# A nanobody interface on an antibiotic biosynthesis monooxygenase

The starting design is a 119-residue nanobody (VHH) set against an antibiotic biosynthesis monooxygenase from Hyphomicrobiales, or possibly one domain of it. Structures and effects on binding all come from computation, not measurement. Numbering is sequential along each chain, rather than by an antibody scheme.

Target: MTEALEIVTFRLKPGKTAGFAAAFAAANEPVSDWLRRQPGFLSRHLAERGNSWIDVVRWQSREDAQAAAEKIMAEIGDYAAFQAIDPESIDMSHALVIASA

Starting design: QVQLVESGGGLVQAGGSLRLSCAASGITSNIQRMGWYRQAPGKERELVAGIILVLSYAYYADSVKGRFTISRDNAKNTVYLQMNSLKPEDTAVYYCAAKDPGSPTDDYWGQGTQVTVSS

Here is the predicted structure of the unmutated complex.
Amino acid sequence: MTEALEIVTFRLKPGKTAGFAAAFAAANEPVSDWLRRQPGFLSRHLAERGNSWIDVVRWQSREDAQAAAEKIMAEIGDYAAFQAIDPESIDMSHALVIASA
Amino acid sequence: QVQLVESGGGLVQAGGSLRLSCAASGITSNIQRMGWYRQAPGKERELVAGIILVLSYAYYADSVKGRFTISRDNAKNTVYLQMNSLKPEDTAVYYCAAKDPGSPTDDYWGQGTQVTVSS
Repeated sequence: MTEALEIVTFRLKPGKTAGFAAAFAAANEPVSDWLRRQPGFLSRHLAERGNSWIDVVRWQSREDAQAAAEKIMAEIGDYAAFQAIDPESIDMSHALVIASA
Repeated sequence: QVQLVESGGGLVQAGGSLRLSCAASGITSNIQRMGWYRQAPGKERELVAGIILVLSYAYYADSVKGRFTISRDNAKNTVYLQMNSLKPEDTAVYYCAAKDPGSPTDDYWGQGTQVTVSS
């Protein structure tokens, strides 16, 4: 199988400022729990990048990434982590992994 | 090249409903999101509703929450805006937009469809 990366960048809503990174990390633990139960999930790295965030999830296949993406909002879209995100800022892409070390 | 075709606008009495449609055609494989914006005379264009296609994640302007619903046809790059409980303040030209990833300047826009809500 060819592994895939799912790369999401976003900003938080206005008013989510200083000191919020720890709260946002804690709010993301249930999201990580949900992801770990999805077929093909391998790993997740959620990182702060300046005024924005980058979330990289590795999947066993693009098909597994797509299947999770199609149901995540219906199943856990009301989780606090998603309520903090500015939806207009979300940029999501997938890439095939051709080499790993 | 993406072309967007809106339909469904018209004249309706306050409290009434309309359903707008926007069909995307051309090279559509890279469209990440679609949405509706509106512009009343003398005002700036504003977001009404949007949807991130792969996620089916809908979001709304505060002024329309609970009254308008955006949805998509899973088999097509077509989005709908169901507008209920319409108010005179909803009167505007409604534009469909589609966003292609990679650049904020790569938005595509329809020609607009007039919605007029009478008292």

The binder sits mainly on target residues P87 to M92, which run from a helix through a loop into a strand. In CDR1, Q32 and R33 hydrogen-bond to this stretch. In CDR2, I52, L55, Y57 and Y59 pack against it and against the target's helical A69 and M73. Framework residue L47 rests on target E88. Each mutant is built on the running best, initially the starting design, and compared with it.

Mutant 1. Q32L/R33A/V54A/K99R spans all three CDRs. Q32 hydrogen-bonds to target D91 and the M92 backbone, R33 bonds to the backbone of target P87, E88 and I90, V54 grazes the target, and K99 has no steady contact. Predicted target engagement is comparable to the running best, and nothing is kept. L32 packs on target D91 and M92, A33 loses contact, A54 remains peripheral, and R99 bonds to the target I90 backbone. Gains and losses may cancel, but cannot be separated here.

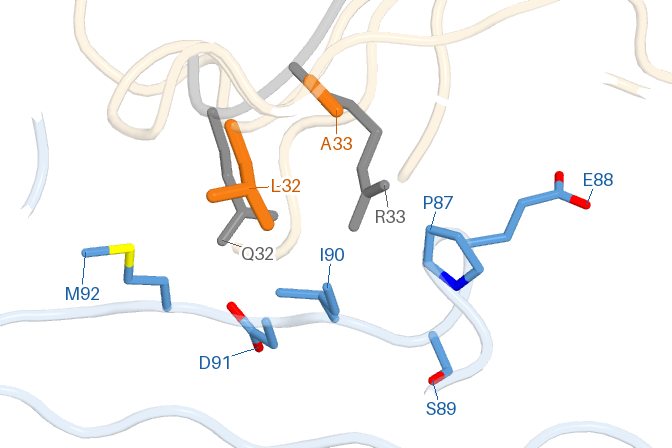
Q32L and R33A beside target P87 to M92, with old side chains in gray, new ones in orange and target residues in blue. In every panel, a dashed line is a polar contact in that particular model; the text counts only contacts that most of the models share.

Mutant 2. Y59D replaces a CDR2 tyrosine that packs on target P87 and E88. The change is predicted to hurt binding severely and is dropped. The binder can no longer be placed with confidence. Aspartate removes the ring and would bring a negative charge near target E88, and either could be responsible.

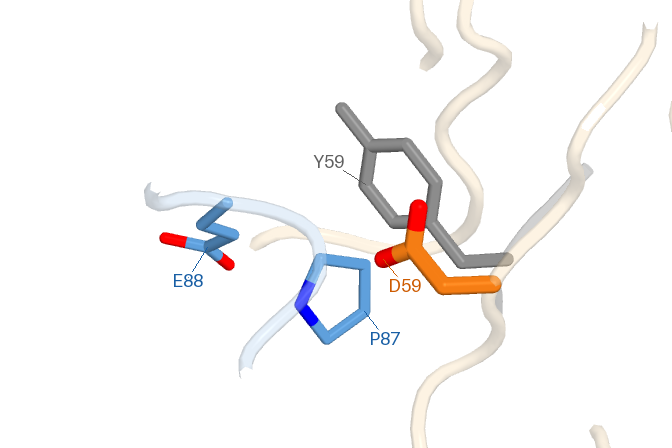
Y59D with target P87 and E88.

Mutant 3. V54A, now alone, shortens a CDR2 residue that brushes target Q66, A69, E70 and M92. With it in the binder, predicted affinity holds, and valine stays. Alanine still skims the last three, which suggests that valine's extra methyl groups contribute little.

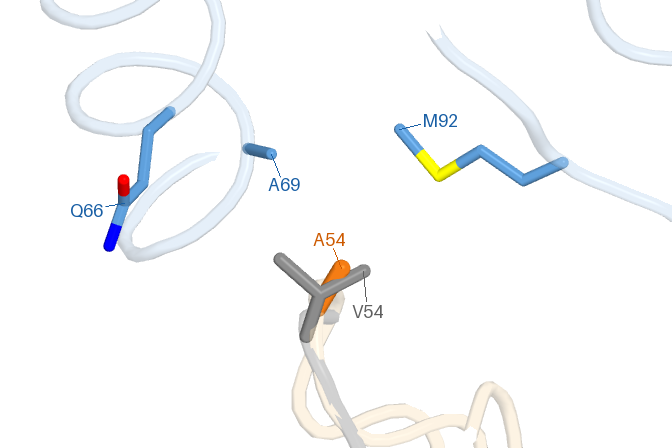
V54A near target Q66, A69 and M92.

Mutant 4. Y57W enlarges a CDR2 ring that lies against target M73, P87 and I90. Modelled engagement improves, and this becomes the running best. Tryptophan keeps those contacts and also reaches target F82 and I85. Its broader indole probably fills this hydrophobic pocket more completely.

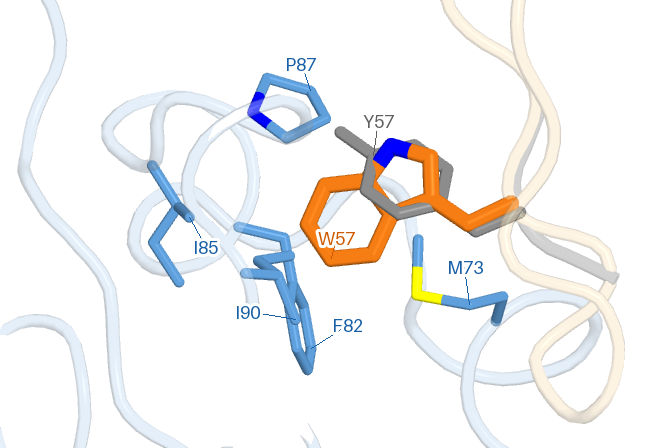
Y57W among target M73, F82, I85, P87 and I90.

Mutant 5. Q32L alone replaces the CDR1 glutamine, which here packs on target D91 and hydrogen-bonds to the M92 backbone. It is predicted to help binding and is carried forward with W57. Leucine packs on both target residues, so nonpolar contact seems worth more here than the hydrogen bond. Nearby shifts may also contribute. Binder R33 gives up its bond to the target P87 backbone for a backbone bond and a salt bridge with target E88, to which binder Y37 also bonds.

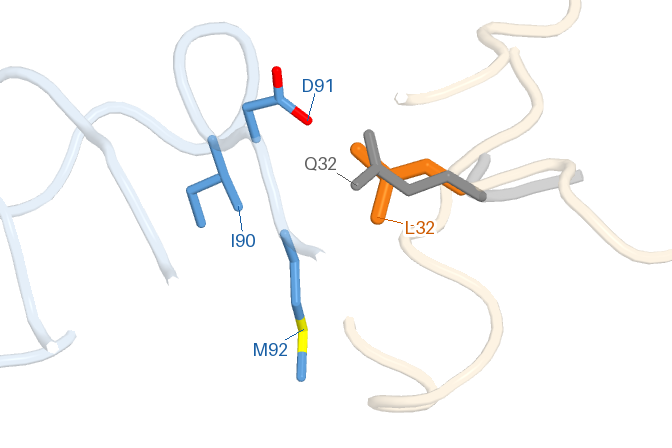
Q32L beside target I90, D91 and M92.

Mutant 6. V54A returns in the new background, where the valine packs on target M92. Predicted affinity holds, and the running best is unchanged. Alanine makes the same contact, so a small side chain appears sufficient.

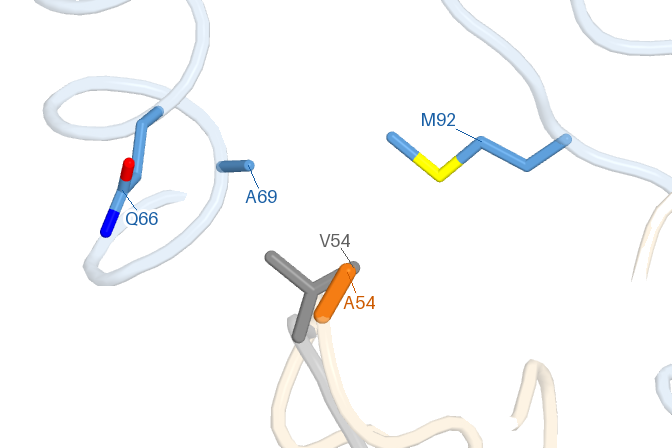
V54A with target Q66, A69 and M92.

Mutant 7. L32A trims the leucine lying on target D91 and M92. Computed engagement is reduced, and leucine is retained. Alanine only just reaches M92, and target E88 loses its salt bridge to binder R33 and a hydrogen bond from binder Y59. Position 32 probably needs enough bulk to meet the strand.

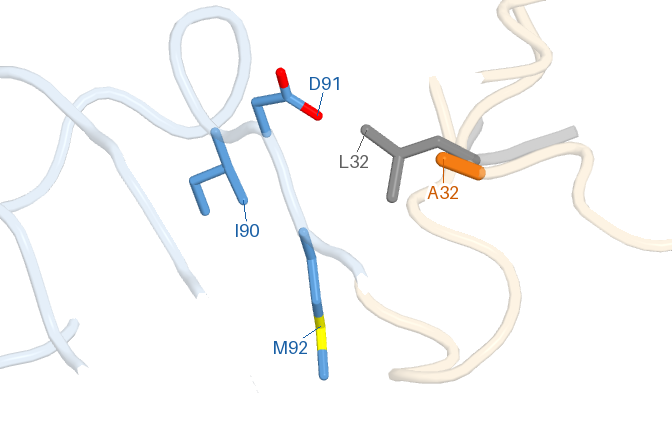
L32A beside target I90, D91 and M92.

Mutant 8. Y59R replaces the tyrosine that packs on target P87 and E88 and now also hydrogen-bonds to E88. It is predicted to hurt binding badly and is discarded. Arginine keeps the packing and forms a salt bridge with E88, while the binder G102 backbone bonds to target D91. However, binder R33 and Y37 lose their bonds to E88. A complementary charge seems a poor substitute for the ring, and may compete with those neighbours.

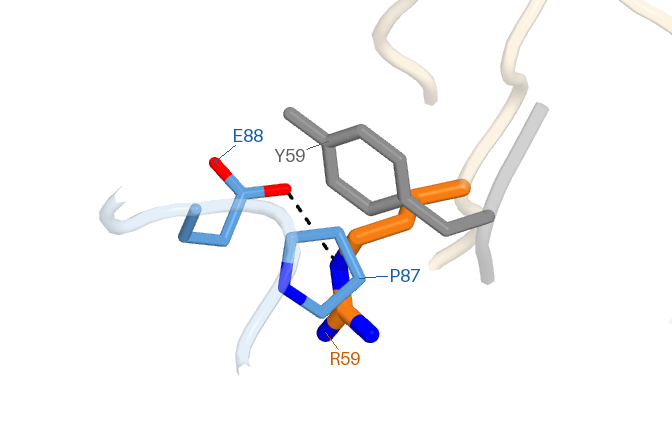
Y59R with target P87 and E88.

Mutant 9. L55W enlarges a CDR2 leucine that touches target A69 and M92. With tryptophan in place, expected affinity holds, so leucine stays. The new ring additionally reaches target V8, I72, M73 and I90, and binder G102 again bonds to target D91. There is evidently room in the model, but the contacts do not explain why filling it brings no gain.

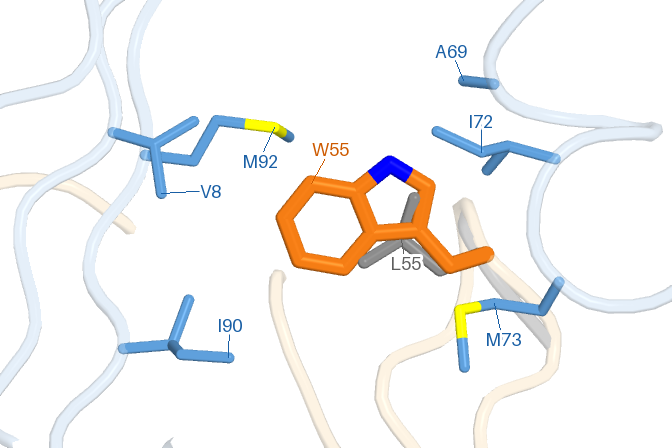
L55W among target V8, A69, I72, M73, I90 and M92.

Mutant 10. W57Q puts a polar side chain where tryptophan meets target M73, F82, I85, P87 and I90. Predicted engagement is greatly reduced, and W57 remains. Glutamine touches only M73. Binder L55 also leaves target M92, and target E88 loses the salt bridge from binder R33 and the bond from binder Y59. Emptying the pocket probably loosens the surrounding interface.

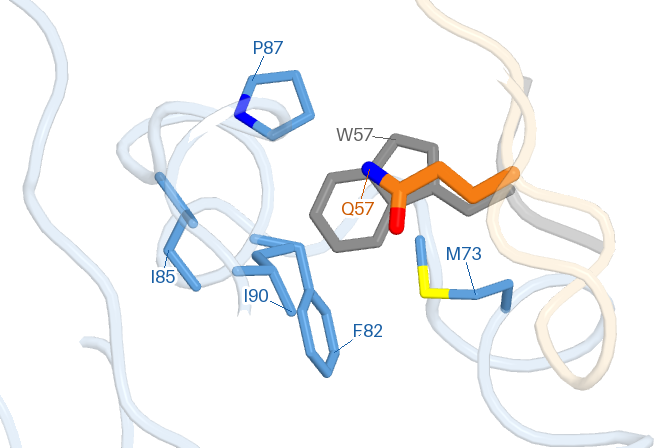
W57Q with target M73, F82, I85, P87 and I90.

Mutant 11. I31V/V54A/P101I/T105E combines changes in all three CDRs. V54 packs on target M92, P101 grazes target D91 and M92, and I31 and T105 have no steady contact. The set is predicted neither to help nor to hurt binding and is not kept. A54 still meets M92, while V31 and E105 stay clear. Binder I101 reaches target S93, I52 meets target P87, and G102 bonds to target D91, without net benefit.

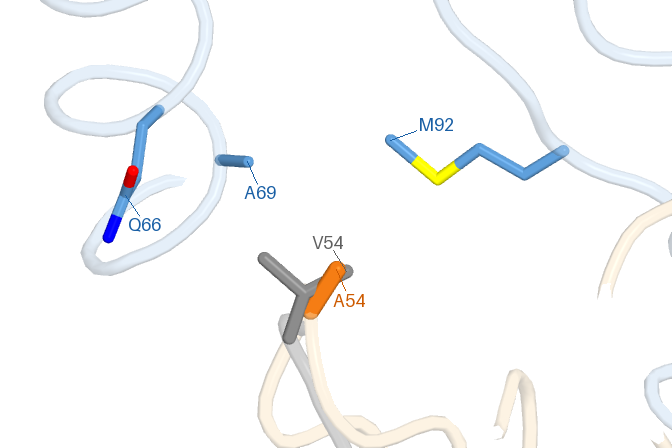
V54A, one of the changes in this mutant, near target Q66, A69 and M92.

Mutant 12. R33W replaces the CDR1 arginine that bonds to the backbone of target E88 and I90 and forms a salt bridge with E88. With this change, predicted affinity falls steeply, and arginine is kept. The model finds no reliable placement for the binder. A wide, rigid ring may not fit where the slender, flexible arginine does.

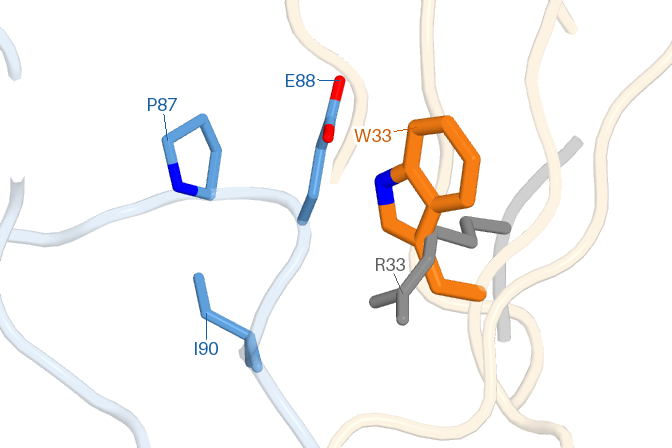
R33W beside target P87, E88 and I90.

Mutant 13. Y59E substitutes an acid for the tyrosine on target P87 and E88. Modelled engagement is far below the running best, and the change is dropped. Glutamate leaves P87 and sits close to the like-charged E88, which loses its salt bridge to binder R33 and its contacts with Y37 and L47. Repulsion is likely, but the arginine result suggests that losing the ring matters too.

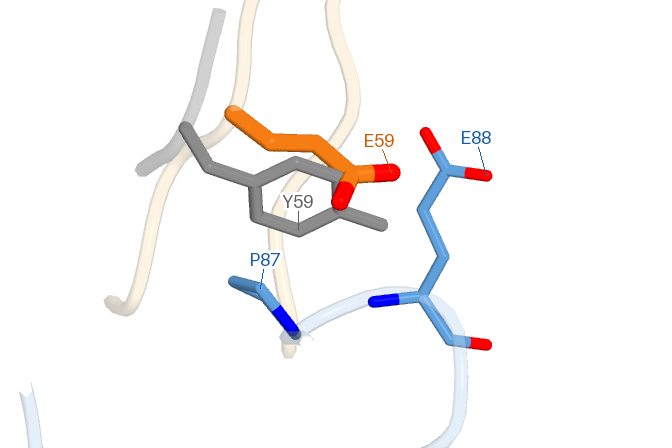
Y59E with target P87 and E88.

Mutant 14. Y59F removes only the hydroxyl through which the tyrosine bonds to target E88. It is predicted to leave binding about the same, and tyrosine stays. Phenylalanine still packs on target P87 and E88. Binder R33 loses its salt bridge and its bond to target I90, while G102 gains its bond to target D91. Set beside the three charged replacements, this points to the aromatic ring as the important feature.

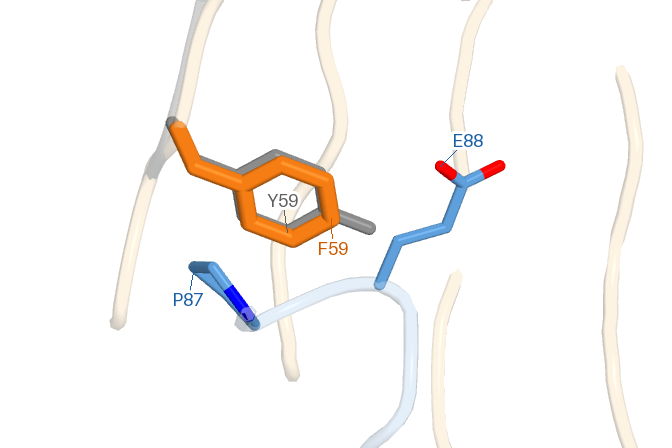
Y59F with target P87 and E88.

Mutant 15. S56R/P101I/D106W/D107G alters one CDR2 and three CDR3 residues. P101 lightly touches target D91 and M92, and the others have no steady contact. With all four in the binder, predicted affinity rises, giving a new running best. R56 brushes target E70, I101 packs on target S93, and W106 and G107 make no lasting contact. Binder G102 bonds to target D91 and R33 to the target P87 backbone, while R33 and Y37 lose their bonds to target E88. Adding a positive charge and removing two negative ones may suit this acidic site. No single change can be credited, and P101I was also present in mutant 11, which showed no gain.

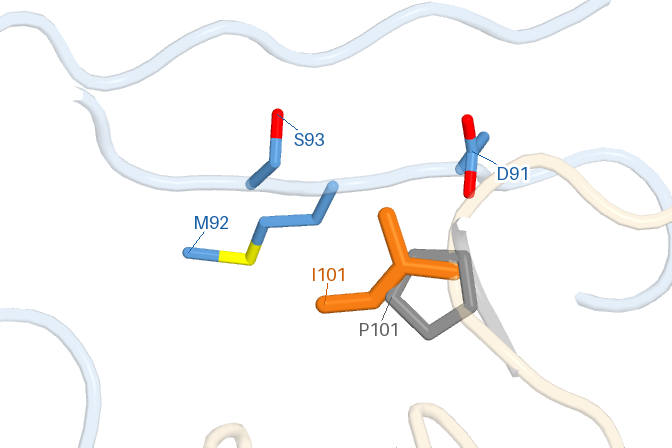
P101I, one of the changes in this mutant, beside target D91, M92 and S93.

Mutant 16. L32N exchanges the leucine on target D91 and M92 for a polar residue of similar size. Predicted engagement is reduced, and leucine remains. Asparagine hardly meets either residue, and binder R33 stops packing on target E88. Together with glutamine and alanine, this suggests that the position needs both bulk and nonpolar character.

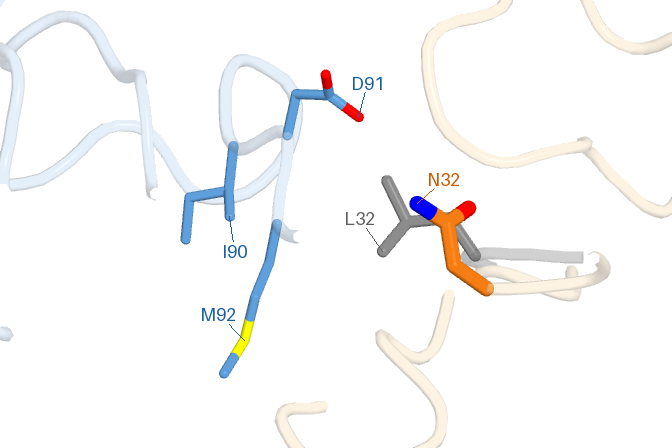
L32N beside target I90, D91 and M92.

Mutant 17. R33M removes the charge from a residue that now bonds to the backbone of target P87 and I90 and packs on E88. It is predicted neither to help nor to hurt binding, so arginine stays. Methionine packs on target E88 and I90. Binder Y37 and W106 bond to target E88 and I52 meets target P87, while L47 leaves E88. Packing by a flexible chain, helped by these shifts, apparently makes up for arginine's hydrogen bonds.

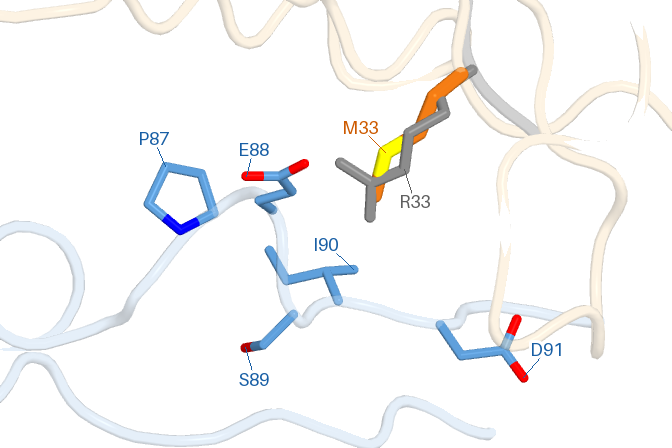
R33M beside target P87 to D91.

The overall best is mutant 15, which carries Q32L/S56R/Y57W/P101I/D106W/D107G. Its interface is modelled with confidence, and it is predicted to bind far better than the starting design.

Final design: QVQLVESGGGLVQAGGSLRLSCAASGITSNILRMGWYRQAPGKERELVAGIILVLRWAYYADSVKGRFTISRDNAKNTVYLQMNSLKPEDTAVYYCAAKDIGSPTWGYWGQGTQVTVSS

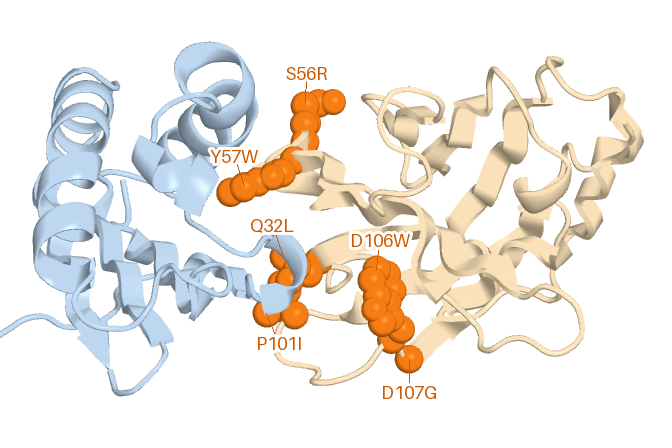
The final complex, with the target in pale blue, the binder in pale orange and side chains that differ from the start as orange spheres.

Against this target, the predictions favor an interface carried by nonpolar packing at binder positions 57, 59 and 32. Position 57 does best with tryptophan in the pocket formed by target M73, F82, I85, P87 and I90. Position 59 needs an aromatic ring, tyrosine or phenylalanine, over target P87 and E88. Position 32 prefers leucine against target D91 and M92. Position 33 accepts a slender arginine or methionine, while alanine at 54 and tryptophan at 55 are tolerated without gain. The changes at 56, 101, 106 and 107 are supported only as a group. The predictions argue against a charge at 59, glutamine at 57, a small or polar residue at 32 and a bulky ring at 33. Extra contacts or a new salt bridge do not by themselves ensure better predicted binding.